Editing a nanobody against a clostridial cupin

The target is a cupin domain-containing protein from Clostridia: MACYVKKSDVKKVVSGHGHGSWPMLGENQGCTNGCAAGISYYSSCDYTPAAVHDDQEGFYVISGKGRARIGEEEFELVPDMAFIAPAGTEHQMKSDNADEPVVVFWFHAQA

The starting nanobody, numbered sequentially along its chain, is: QVQLVESGGGPVEAGGSLRLSCAASGRALDDLTLAWFRQAPGKEREFLSVLRPAYQYTSIADSVKGRFTMSRDPAKITVYLQMNGLKPEDTAVYYCAARDLKTQLSARVPSNYDDWGQGTQVTVSS

Predicted starting complex, target first:
């Protein structure tokens, strides 16, 4: 079991509404206890449908500009920014420009 | 629609082990979120574990962590619940459930799943 993977070797999961993901680090790379990480993009200029997870999901913005709603907070997304959706908290994202999607690294951690 | 068939239940002595199987057909496992629940007599369905194969992700409920493990067959149609250190309190009907991978709602809520098996009885004697 290799501890690494290239994004180019990962099957993309398309969620719709301009949202897709590459689930890169998981059990095949030795992750345990709900640990996971990957890359996602948000290309729609409309907010994605509200998502909620039972664990924590943290994000780091790699590129693009947009906005996020995390629970009752709404804020601008810019590169080199990190944020977290705590367990049970709705989250939604959008891009300011469909030609420049917001691209994030994300991770999951058990609450 | 996904058709789910559980098997592997039965009587077992306290401290023993069982492995439950859930055969899924109709859709690829990589397109699904799959979960195990159980229902003891007179109680609501209790979340036990979730598997998202495309994300290589599992999670297990705190109440059974360290004793129960969820996994999949590498040949890709069957998921398992390995149950160790069984106690009389684990006596229940165990259910496999599935939903579309794109659903981004809590995995712990039974009403968030679209397809259910008929269940398999586990009875743990003292």

All structures and binding outcomes here come from computer prediction, and none has been measured.

Design 1. The binder's Y55 rests against target V13, P23 and W106, its T58 hydrogen-bonds to target E27, and its K102 grazes target V14 and S15. Does the Y55T, T58L, K102Y variant lose predicted affinity? Result: Yes, a great deal, and the starting design remains the current lead. No reliable binding pose emerges. Losing the aromatic ring or the hydroxyl could matter, but the edits cannot be judged separately.

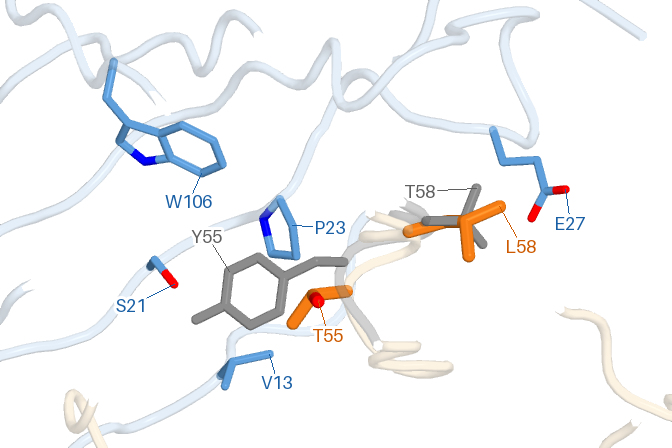
Y55T and T58L beside target V13, P23, E27 and W106, with old side chains in gray, new ones in orange and target residues in blue. The close-ups each come from a single predicted structure, whose polar contacts are dashed; the text follows the consensus of the predictions, so the two can differ.

Design 2. Binder Q56 lies along target G26, E27 and N28 and hydrogen-bonds to E27, N28 and Q29, while binder R108 leans on target D54. Do Q56H and R108H make a better or a worse predicted binder? Result: A worse one. H56 keeps bonds to E27 and N28 but loses Q29, H108 still touches D54, and binder L101 slips off target V13. Thinner hydrogen bonding or less positive charge may outweigh a new bond from binder D62 to target Q110.

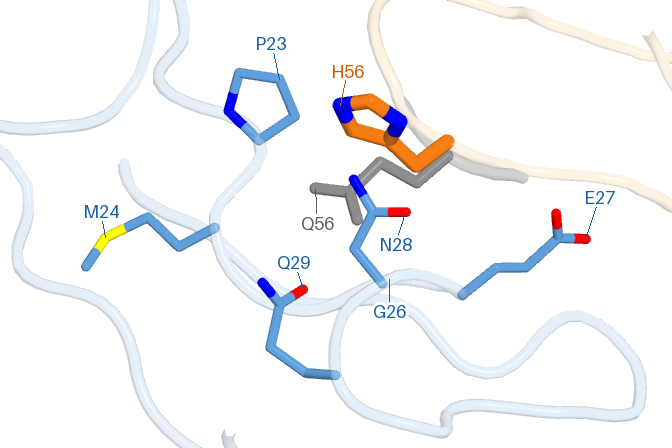
Q56H with target G26, E27, N28 and Q29.

Design 3. Binder R108, in CDR3, sits against target D54. Suppose R108E alone were introduced. What would happen to modelled binding? Result: It would probably weaken sharply. E108 still touches D54, but now two negative charges lie close together, and their repulsion is the likely cause.

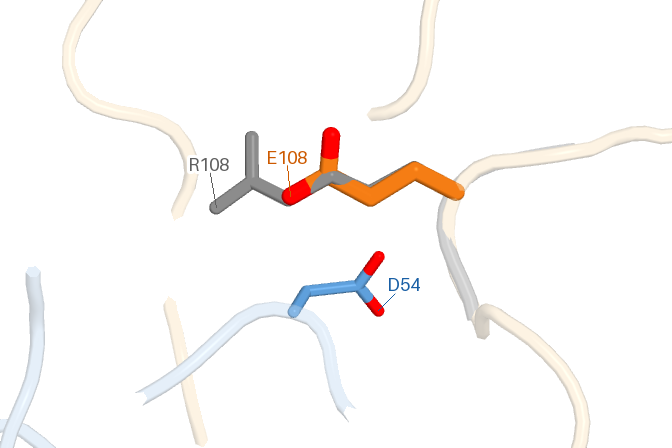
R108E with target D54.

Design 4. Binder T58 hydrogen-bonds to target E27, binder S59 has no lasting contact, and binder S106 hydrogen-bonds to target D54. With T58K, S59Y and S106Q, is predicted binding tightened or loosened? Result: Tightened, by the look of it, and this becomes the current lead. K58 forms a salt bridge with E27, and Y59 reaches target Q110, lying against it and hydrogen-bonding to it. Q106 keeps a bond to D54, stretches along target V52 to D54, and pairs its backbone with V52. Charge pairing and longer reach plausibly help, though the credit belongs to the set.

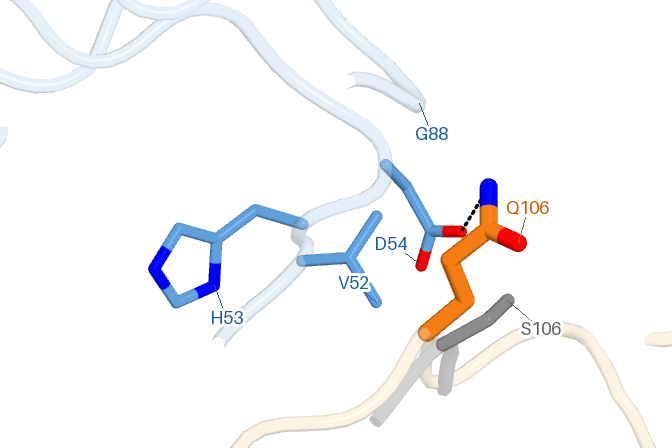
S106Q with target V52, H53, D54 and G88.

Design 5. In the current lead, binder Y55 covers target V13 and P23, binder Y59 bonds to target Q110, and binder L101 only brushes V13. How do Y55I, Y59L and L101M alter predicted recognition of the target? Result: Recognition worsens greatly. I55 retains only P23, and L59 touches Q110 without a hydrogen bond. M101 settles against V13, but apparently cannot make up for the lost aromatic side chains.

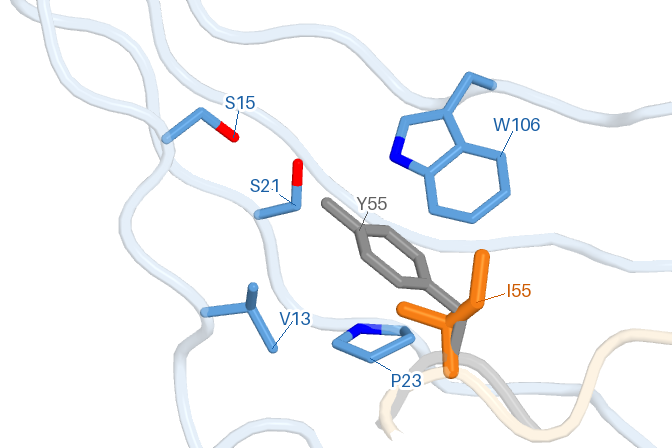
Y55I with target V13, S21, P23 and W106.

Design 6. Binder Y55 lies on target V13 and P23, and binder Q56 hydrogen-bonds to target P23, E27 and N28. If we make Y55W and Q56N, do we lose predicted affinity? Result: No, we gain it, and this design takes over as the current lead. W55 spreads across target V13, S21 and P23. N56 gives up the P23 bond but bonds to target E27, N28 and Q29. The broader ring may cover the strand surface better, and the shorter amide may fit the polar turn more closely; either could drive the gain.

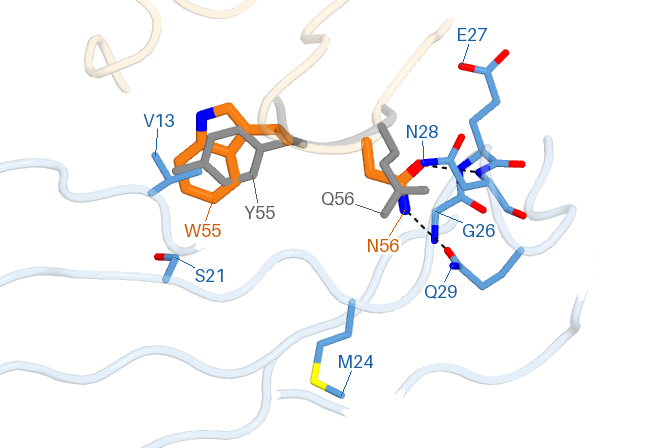
Y55W and Q56N with target V13, S21, E27, N28 and Q29.

Design 7. Binder A54 makes glancing contact with target V13 and P23, and binder N56 is hydrogen-bonded to target E27, N28 and Q29. Does the A54I, N56R variant lose modelled affinity? Result: Yes, the loss is large. I54 still only skims the target, while R56 rests on N28 with none of the former hydrogen bonds. Binder Y59 also loses target N33 and Q110. Arginine may be too long for the site that asparagine fills.

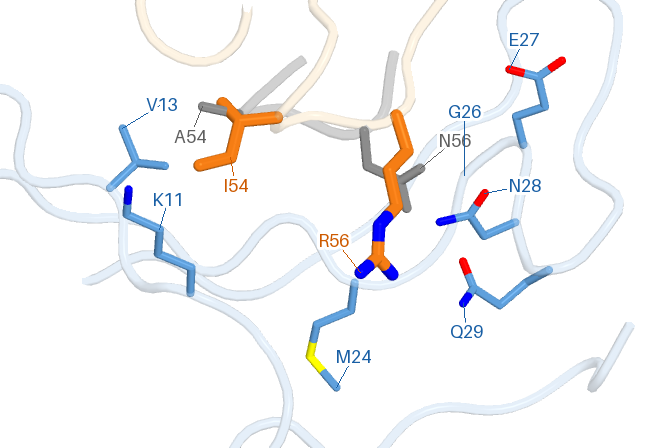
A54I and N56R with target K11, V13, E27, N28 and Q29.

Design 8. Binder Q104 hydrogen-bonds to target S15, touches target A51 and pairs its backbone with target V52. Is Q104N expected to give a better or a worse binder? Result: A worse binder. The A51 and V52 contacts survive, but the S15 bond disappears. Asparagine offers the same amide on a chain one carbon shorter, so it probably cannot reach.

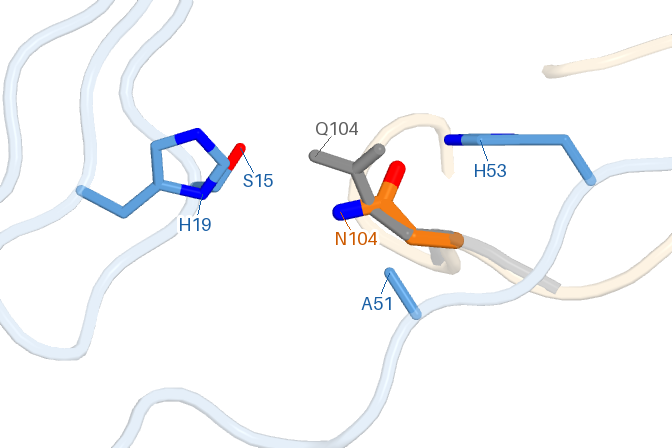
Q104N with target S15, H19, A51 and H53.

Design 9. Binder Y57 sits against target G34 and A36, and binder Q106 runs along target V52 to D54, backbone-bonded to V52. Suppose Y57I and Q106Y were introduced. What would happen to predicted binding? Result: It would probably become much weaker. I57 touches target A36, W106 and H108, and Y106 reaches target G88 but loses the V52 bond. Binder N56 also loses its backbone pairing with target E27. The new contacts seem to come at the cost of proper seating in both loops.

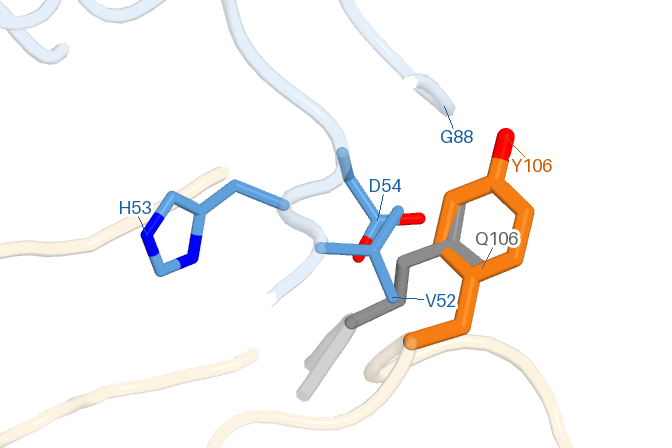
Q106Y with target V52, H53, D54 and G88.

Design 10. Binder A107 hydrogen-bonds through its backbone to target D54. With A107V, is modelled binding tightened or loosened? Result: Tightened, it appears, and the edit joins the current lead. V107 makes the same backbone bond, while binder R108 gains a bond to target Q110 and binder Y57 leaves target A36. Valine's own contacts do not explain the gain; its branched side chain might steady the loop.

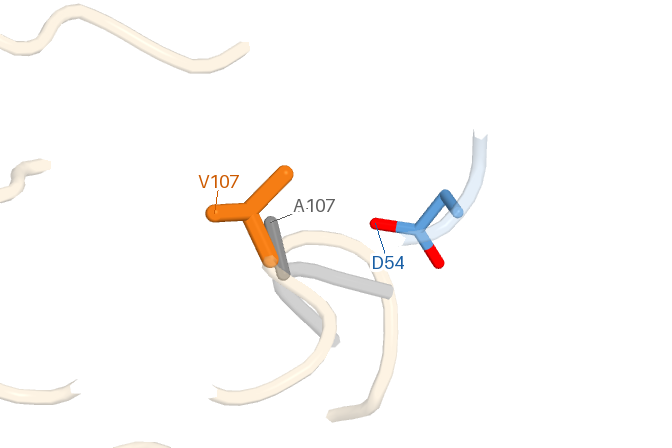
A107V with target D54.

Design 11. Binder L51 grazes target E27, binder A54 grazes target V13 and P23, and binder K102 rests on target S15. How do L51I, A54P and K102Q alter predicted recognition? Result: It becomes far poorer, with no dependable pose. The light original contacts hardly explain this. Proline could distort CDR2, but that is conjecture.

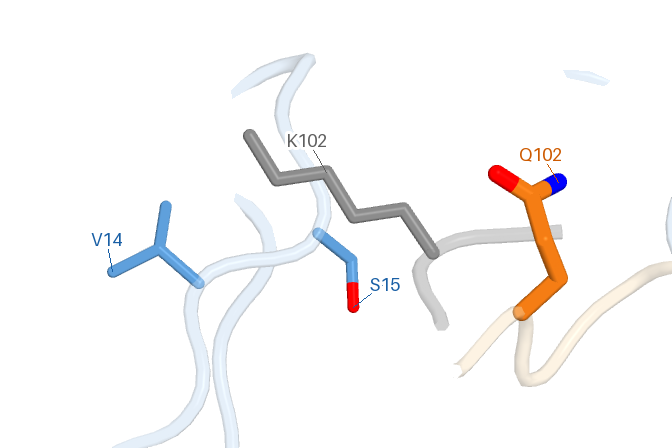
K102Q with target V14 and S15.

Design 12. Binder Y57 lies against target G34, while binder R108 now forms a salt bridge with target D54 and a hydrogen bond with target Q110. If we make Y57F and R108F, does predicted affinity fall? Result: Yes, steeply, and the binder cannot be placed with confidence. Phenylalanine cannot supply arginine's charge or side-chain hydrogen bonds, a plausible cause, although the missing hydroxyl at binder position 57 may contribute.

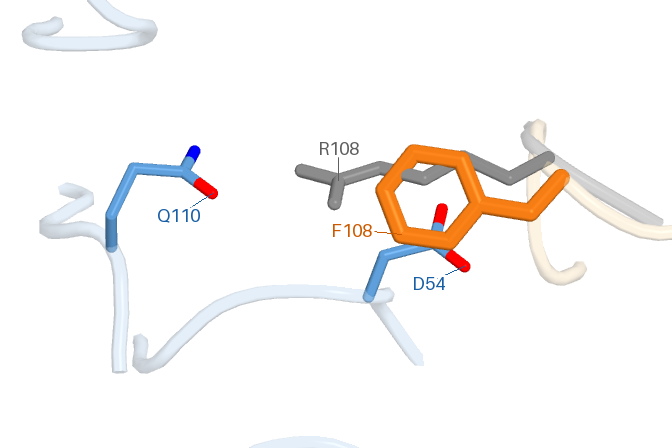
R108F laid onto the earlier design's pose, with target D54 and Q110.

Design 13. Binder A54 lightly touches target V13 and P23, and binder Y59 lies against target N33 and Q110, hydrogen-bonding to the latter. Does the A54R, Y59Q variant lose computed affinity? Result: Yes, much of it, and no convincing complex forms. Arginine may crowd the edge of a nonpolar patch, and glutamine, though able to hydrogen-bond, lacks tyrosine's broad ring.

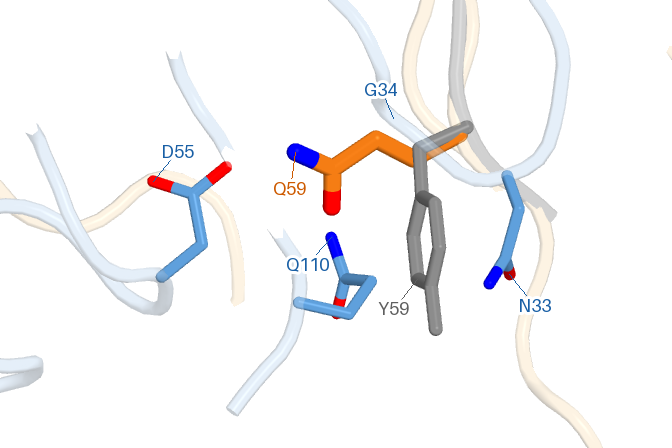
Y59Q laid onto the earlier design's pose, with target N33, G34, D55 and Q110.

Design 14. Binder W55 covers target V13, S21 and P23, binder K58 pairs with target E27, and binder Y59 contacts target N33 and Q110. Do W55I, K58R and Y59F make a better or a worse predicted binder? Result: A far worse one. R58 preserves the salt bridge, but I55 touches only P23, and F59 stays in place without the hydrogen bond to Q110. Reduced coverage and the missing hydroxyl are the likelier causes.

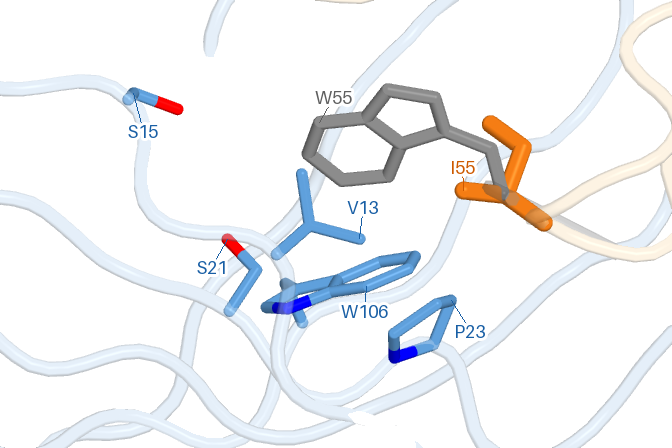
W55I with target V13, S21, P23 and W106.

Design 15. Binder N56 bonds to target E27, N28 and Q29, binder L101 brushes target V13, and binder R108 engages target D54 and Q110. Suppose N56S, L101V and R108M were introduced. What would happen to predicted binding? Result: It would probably weaken drastically, as no trustworthy pose is found. Serine may be too short to replace the amide, and methionine has no charge for D54, so both loops could lose a polar anchor.

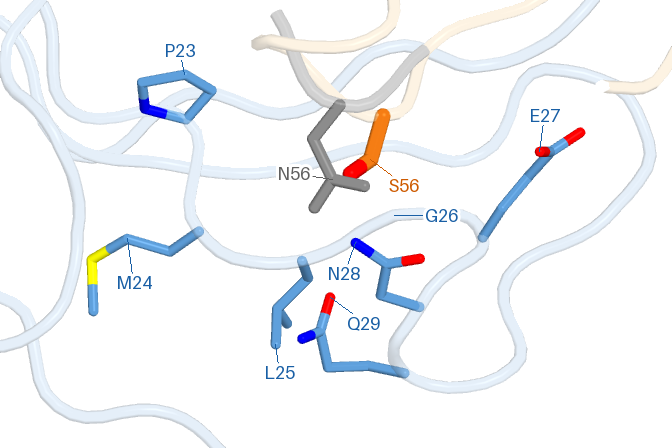
N56S with target G26, E27, N28 and Q29.

Design 16. Binder Y59 contacts target N33 and Q110, and binder Q106 follows target V52 to D54. With Y59S and Q106F, is predicted binding tightened or loosened? Result: Loosened considerably. S59 makes no lasting contact, and F106 reaches target G88 but loses the backbone bond to V52. Binder Q104 loses target S15, and binder R108 loses its salt bridge with target D54. As in design 9, a ring at binder position 106 may unseat CDR3.

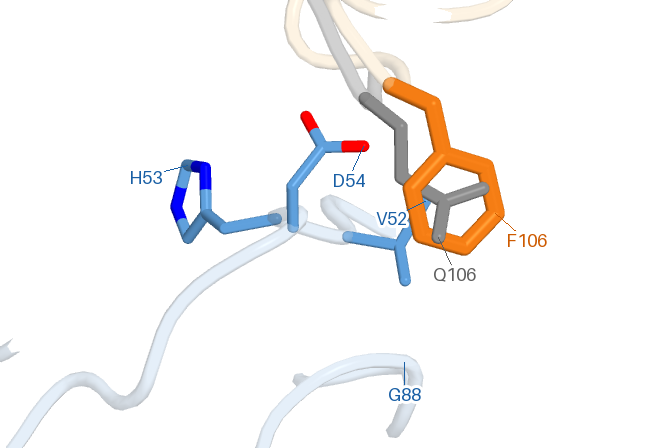
Q106F with target V52, H53, D54 and G88.

The best design overall is design 10, which carries Y55W, Q56N, T58K, S59Y, S106Q and A107V and is predicted to bind far better than the starting nanobody, with a confidently modelled interface. Its sequence is: QVQLVESGGGPVEAGGSLRLSCAASGRALDDLTLAWFRQAPGKEREFLSVLRPAWNYKYIADSVKGRFTMSRDPAKITVYLQMNGLKPEDTAVYYCAARDLKTQLQVRVPSNYDDWGQGTQVTVSS

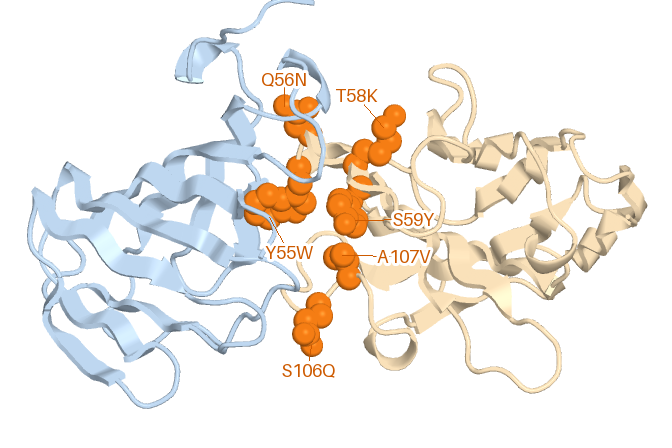
The final complex, with the target in pale blue, the binder in pale orange and side chains that differ from the start as orange spheres.

For this target, the predictions favor a binder anchored by both CDR2 and CDR3. In CDR2, they favor a large aromatic at 55 over target V13, S21 and P23, a compact amide at 56 for target E27 to Q29, a positive charge at 58 for E27, and tyrosine at 59 for target N33 and Q110. The best design also keeps Y57 against target G34. In CDR3, they favor glutamine at 104 to reach target S15 and H19, glutamine at 106 with its backbone paired to target V52, valine at 107, and arginine at 108 for target D54.

The clearest things to avoid, each tested alone, are a negative charge at binder position 108 and shortening Q104 to asparagine. Designs that replace the aromatic at 55 with a smaller side chain, the amide at 56 with another kind of group, or Y57, Y59 or A54 with the alternatives tried are also predicted to bind less well, as are those with a ring at 106. Those edits always came with others, so their individual costs remain uncertain.